The target is a leucine rich repeat variant from Clavibacter.

Target sequence: MSCIRFTTAAQLEALHRTAPAVLTAEQAAALHPAPEVTPSKIRRLRLLAEHRDPKVRESVASSLHAPEDVQRALARDADEGVRACLARNPQAPAAVLTMLVGDTSERVRSWLAVNDQTPRAAVAMLECDESPAVRDLLRWREAHIESPTEPEPAEVVAR

Starting minibinder: MSKKEIKRLAKQVFKRAEKNGSVAASDLEKDAEAVLDENGVTDSVERFILVGQFTQEYIARLAAQ

All structures and binding effects described here were computed rather than measured, and they may be mistaken.

## Trial 1: A60I

Ala60, in the binder's third helix, only grazed the target's Leu31 and His32. In summary, A60I was a neutral change for predicted binding.

The isoleucine merely brushed the target's Leu23 and His32, and the binder moved, separating its Ile49 from the target's Ala21. The extra hydrophobic bulk apparently found nothing to fill. The starting design remained the incumbent, the best design so far.

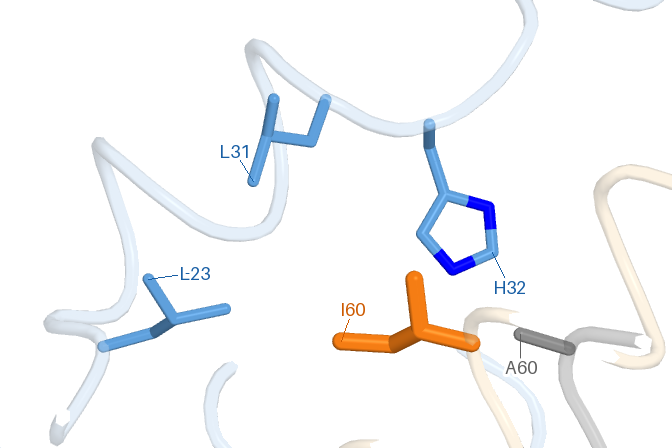
A60I near the target's Leu23, Leu31 and His32, with the old side chain in gray, the new one in orange and target residues in blue. These views use one predicted model apiece and draw its polar contacts as dashes; some don't hold up in repeat predictions, and the text doesn't count them.

## Trial 2: D27A

Asp27, in the binder's second helix, lay against the target's Lys55 and formed a salt bridge with it. Modelling D27A suggested poorer binding.

Alanine made no lasting contact. The binder settled differently, losing hydrogen bonds from its Ala25 backbone to the target's Glu58 and from its Glu57 to the target's His16. The charge pair probably helped hold it in position, and the substitution was dropped.

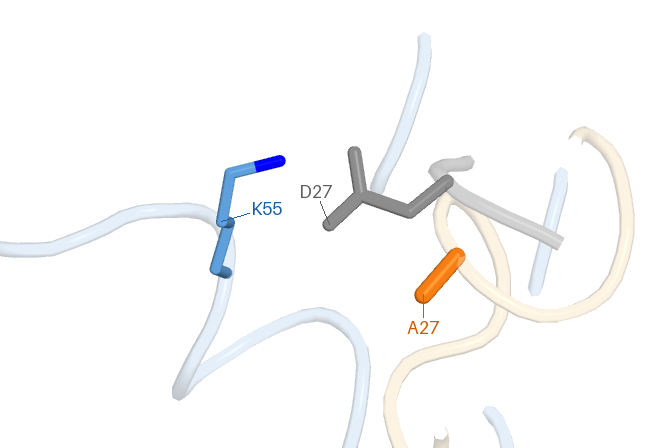
D27A beside the target's Lys55.

## Trial 3: I49S

The binder's Ile49, in the third helix, nestled against the target's Ala21, Val114 and Trp140. I49S was predicted to make the binder bind far worse.

No reliable bound arrangement emerged, so there were no new contacts to read. A small, polar serine would likely leave this hydrophobic surface poorly covered. Isoleucine stayed.

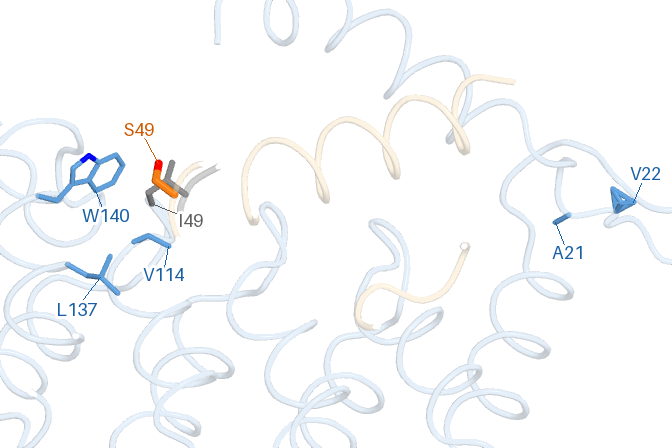
I49S among the target's Ala21, Val22, Val114, Leu137 and Trp140.

## Trial 4: A24D

Ala24, in the loop just before the binder's second helix, rested on the target's Lys55. Against the incumbent, the A24D variant lost heavily on predicted affinity.

An aspartate might seem a natural partner for lysine, but this variant could not be placed on the target with confidence. The target's Glu58 was also nearby, so repulsion or crowding may have outweighed any attraction. Alanine was kept.

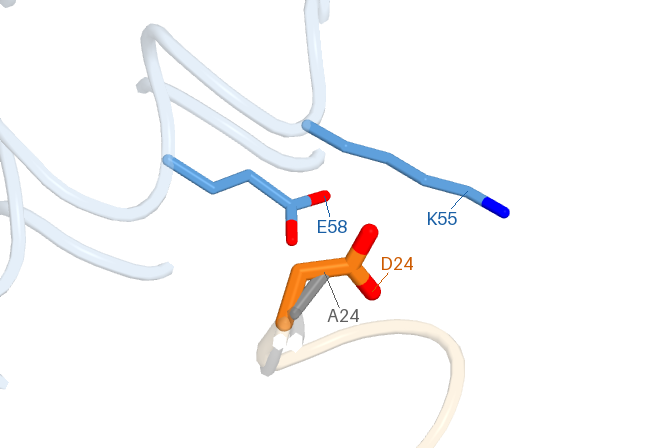
A24D laid onto the earlier design's pose, with the target's Lys55 and Glu58.

## Trial 5: Q56M

Gln56, in the binder's third helix, hydrogen bonded to the backbone of the target's Leu23 and leaned on that residue and Arg88. Q56M left the binder's predicted hold on the target tighter.

Methionine gave up the hydrogen bond, kept touching Leu23 and Arg88, and reached the target's Pro90. As the binder adjusted, its Ile49 also met the target's Val22. A flexible, nonpolar side chain plausibly suited a surface made of leucine, proline and the hydrocarbon stem of arginine. This variant became the incumbent.

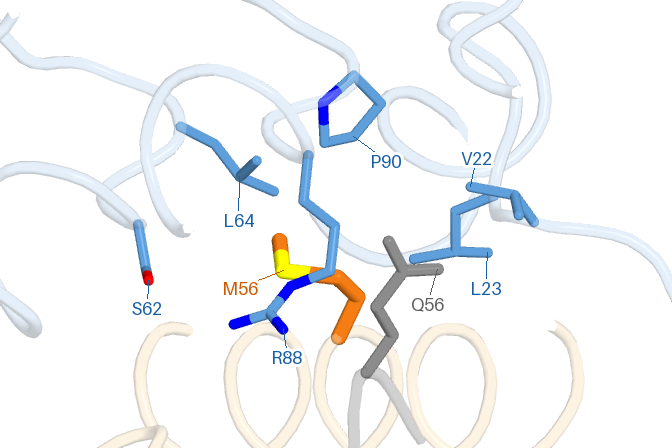
Q56M with the target's Val22, Leu23, Arg88 and Pro90.

## Trial 6: E46S

Glu46, in the binder's third helix, had no persistent contact with the target. The computed verdict on E46S was a neutral change.

Serine had no partner either. With neither side chain engaged, removing the charge presumably mattered little, and the Q56M design remained the incumbent.

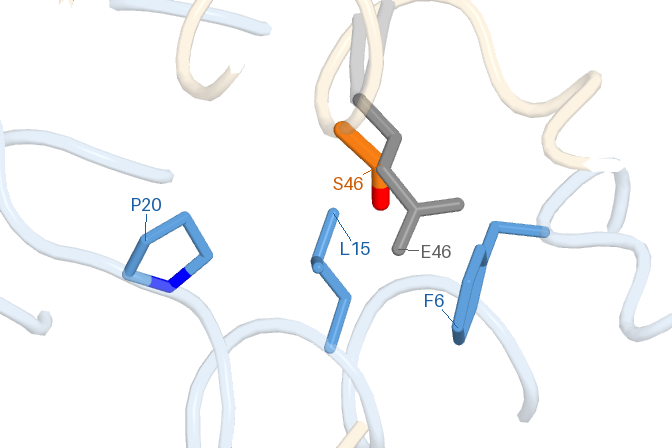
E46S with the target's Phe6, Leu15 and Pro20.

## Trial 7: M56E

The binder's Met56 sat against the target's Leu23, Arg88 and Pro90. The calculations for M56E suggested poorer binding.

Glutamate formed a salt bridge with Arg88 but lost the packing. The binder repositioned, bringing its Phe48 against the target's Val114 and letting its Thr55 hydrogen bond to Arg88. These gains evidently fell short. Taken with the glutamine result, this suggested that nonpolar coverage mattered more here than a polar bond, and methionine stayed.

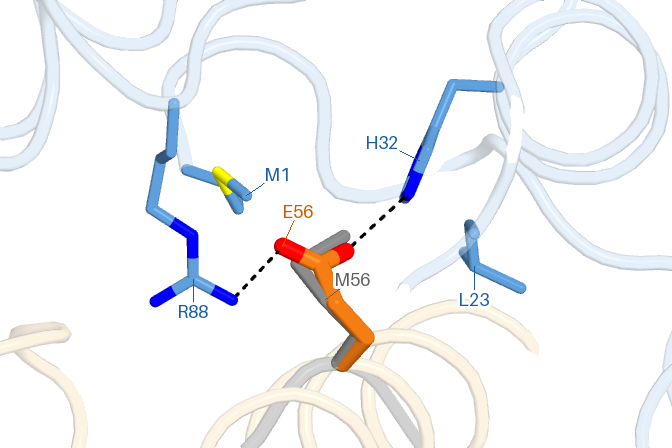
M56E with the target's Leu23, His32 and Arg88, the old binder laid onto the new pose.

## Trial 8: I6M

Ile6, in the binder's first helix, made only glancing contact with the target's Ala19 and Pro20. With I6M, the binder was expected to bind about as well as before.

Methionine found no stable contact. In an altered pose, the binder's Glu57 and Ala64 met the target's Pro20 and His32, respectively, while its Ile49 left the target's Val22. These peripheral changes may have cancelled out, and the substitution was not kept.

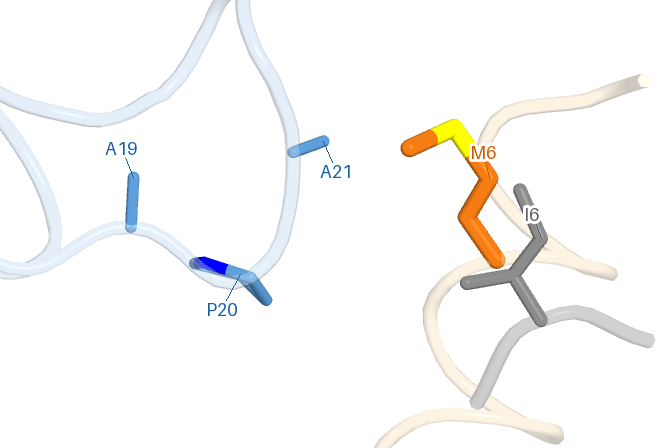
I6M near the target's Ala19, Pro20 and Ala21.

## Trial 9: S26A

Ser26, in the binder's second helix, hydrogen bonded to the target's Glu58 through both its backbone and its side chain. Compared with the incumbent, the S26A variant lost by a wide margin on predicted affinity.

Alanine held no steady contact, and the binder was displaced. Its Ala24 and Asp27 lost the target's Lys55, and its Ala25 lost the backbone bond to Glu58. A side chain able to bond with Glu58 seemed to secure this whole stretch. Serine was retained.

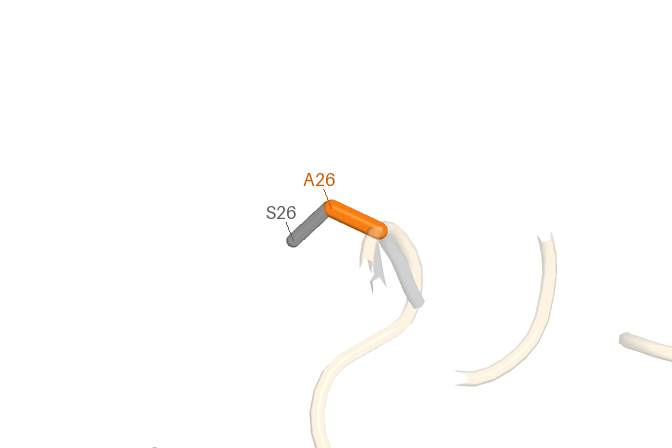
S26A with the old binder laid onto the new pose and no target residue close enough to be drawn.

## Trial 10: E29K

Glu29, also in the binder's second helix, formed salt bridges with the target's Arg88 and Arg107. E29K left the modelled hold on the target much looser.

The lysine put a positive charge close to Arg107, and the binder's Ile49 lost touch with the target's Val22. Turning attraction into repulsion was the likely cause, and the substitution was discarded.

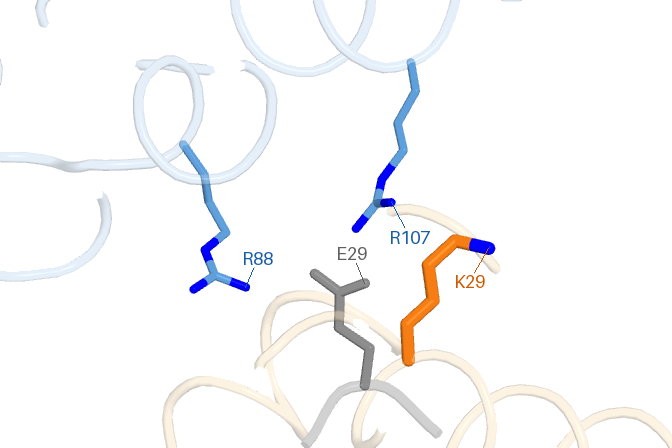
E29K facing the target's Arg88 and Arg107.

## Trial 11: E57D

In the incumbent, Glu57 of the binder's third helix just skimmed the target's Leu23. Overall, E57D amounted to a neutral change in the prediction.

The shorter aspartate kept the charge and lightly touched the target's His32 instead. Neither acid appeared to contribute much, so the incumbent stood.

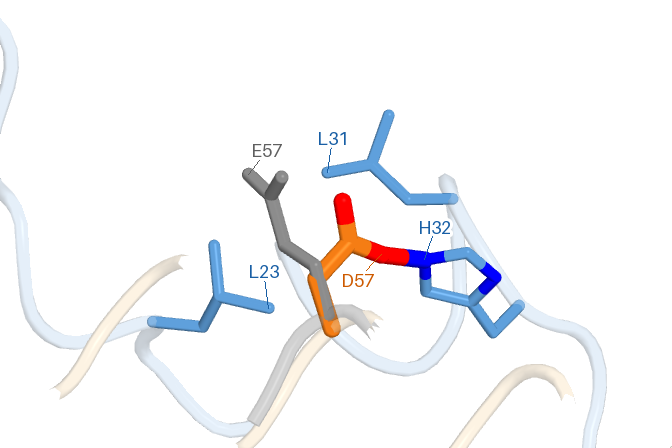
E57D near the target's Leu23, Leu31 and His32.

## Trial 12: A25P

Ala25, at the start of the binder's second helix, made a backbone hydrogen bond to the target's Glu58. Modelling A25P suggested better binding.

Proline has no backbone NH to donate, but its ring fitted against the target's Glu58, Ser59 and Cys85. The binder's Ile49 meanwhile lost the target's Val22. Proline is often comfortable at the start of a helix, and its snug fit and rigidity may have more than repaid the missing bond. The incumbent now carried Q56M/A25P.

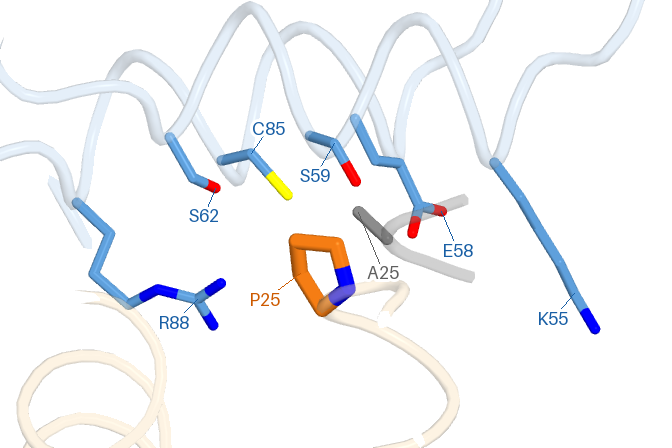
A25P against the target's Glu58, Ser59 and Cys85.

## Trial 13: T55V

Thr55, in the binder's third helix, had only a faint contact with the target's Arg88. T55V was predicted to make little difference to binding.

Valine, similar in shape but without the hydroxyl, touched Arg88 just as lightly. The binder moved, and its Lys7 met the target's His16. The hydroxyl was probably doing little in the incumbent, which stayed as it was.

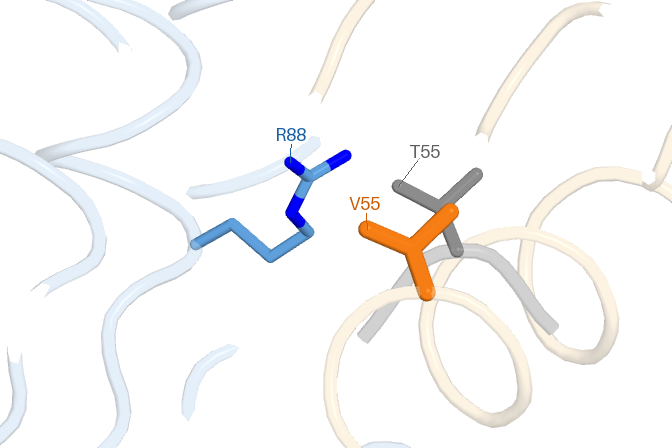
T55V beside the target's Arg88.

## Trial 14: S26R

The binder's Ser26 still held the target's Glu58 through backbone and side-chain hydrogen bonds. Against the incumbent, the S26R variant roughly tied on predicted affinity.

Arginine kept the backbone bond, formed salt bridges with the target's Glu58 and Asp79, and lay along its Pro54, Lys55 and Glu58. Unlike alanine, it could take over serine's bonding to Glu58, which likely explained the tolerance. The added contacts brought no clear gain, perhaps because ordering a long side chain has a cost. Serine stayed.

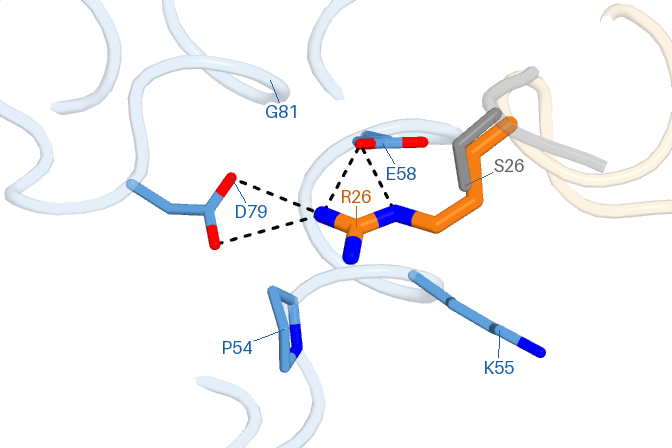
S26R with the target's Pro54, Lys55, Glu58 and Asp79.

## Trial 15: P25H

The ring of the binder's Pro25 was seated against the target's Glu58, Ser59 and Cys85. P25H left the binder's expected grip on the target looser.

Histidine restored the backbone bond to Glu58, hydrogen bonded to the target's Ser62 and Arg88, and touched Cys85. The binder realigned, gaining contacts through its Asp27, Phe48 and Thr55, but its Ile49 came off the target's Val114 and its Met56 off Arg88. The larger ring may have bought its hydrogen bonds at the expense of packing elsewhere. Proline was kept.

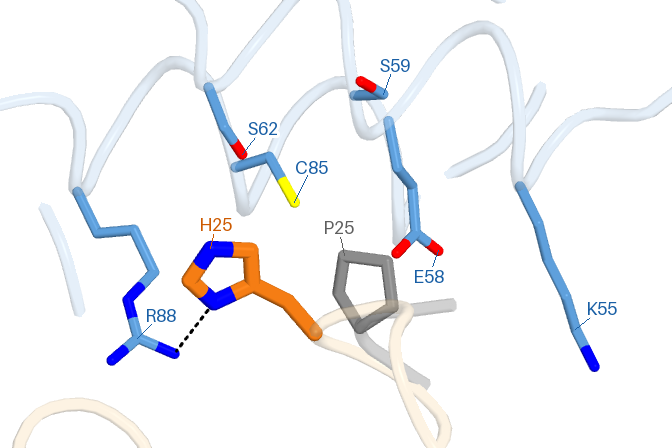
P25H among the target's Glu58, Ser62, Cys85 and Arg88.

## Trial 16: P25Y

P25Y replaced the same binder proline, which touched the target's Glu58, Ser59 and Cys85. The computed result was a large setback.

Tyrosine also regained the backbone bond to Glu58, and it pressed against the target's Ser62, Cys85 and Arg88. As the binder shifted, its Phe48 gained the target's Val114 and its Thr55 bonded to Arg88, but its Met56 again lost Arg88. The site seemed to have room for a compact ring and little more, so the incumbent stood.

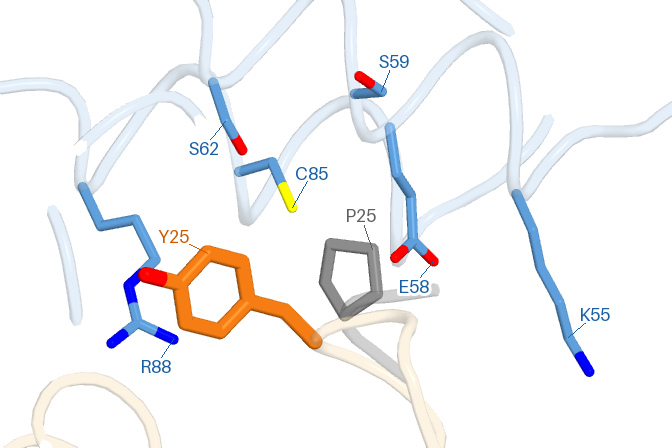
P25Y among the target's Glu58, Ser62, Cys85 and Arg88.

## What the target wants

The best design overall carried Q56M/A25P. It had a confidently modelled interface and was predicted to bind far better than the starting design.

Final minibinder: MSKKEIKRLAKQVFKRAEKNGSVAPSDLEKDAEAVLDENGVTDSVERFILVGQFTMEYIARLAAQ

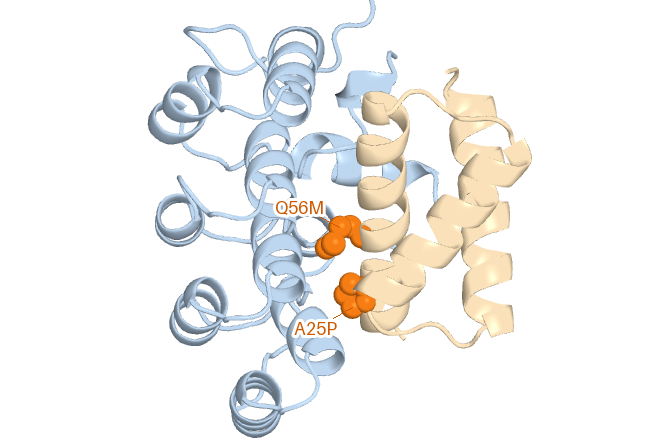
The whole final complex, with the target in pale blue, the binder in pale orange and the side chains that differ from the start as orange spheres.

Around the binder's second helix, the predictions favored close fit and complementary charge. Alanine at 24 rested on the target's Lys55, and a compact proline at 25 fitted against its Glu58, Ser59 and Cys85. Position 26 called for a side chain that could bond to Glu58, with serine and arginine about equal. Acids were preferred at 27, opposite the target's Lys55, and at 29, opposite its Arg88 and Arg107.

Along the third helix, the predictions favored hydrophobic side chains: isoleucine at 49 against the target's Val114 and Trp140, and methionine at 56 against its Arg88 and Pro90. The binder's Val45 and Phe48 also covered the surface around the target's Trp111, Leu137 and Trp140, though neither was varied.

The predictions argued against aspartate at 24, bulky aromatic rings at 25, alanine at 26 or 27, a positive charge at 29, serine at 49 and glutamate at 56. The substitutions tried at binder positions 6, 46, 55, 57 and 60, where contact was slight or absent, made little predicted difference.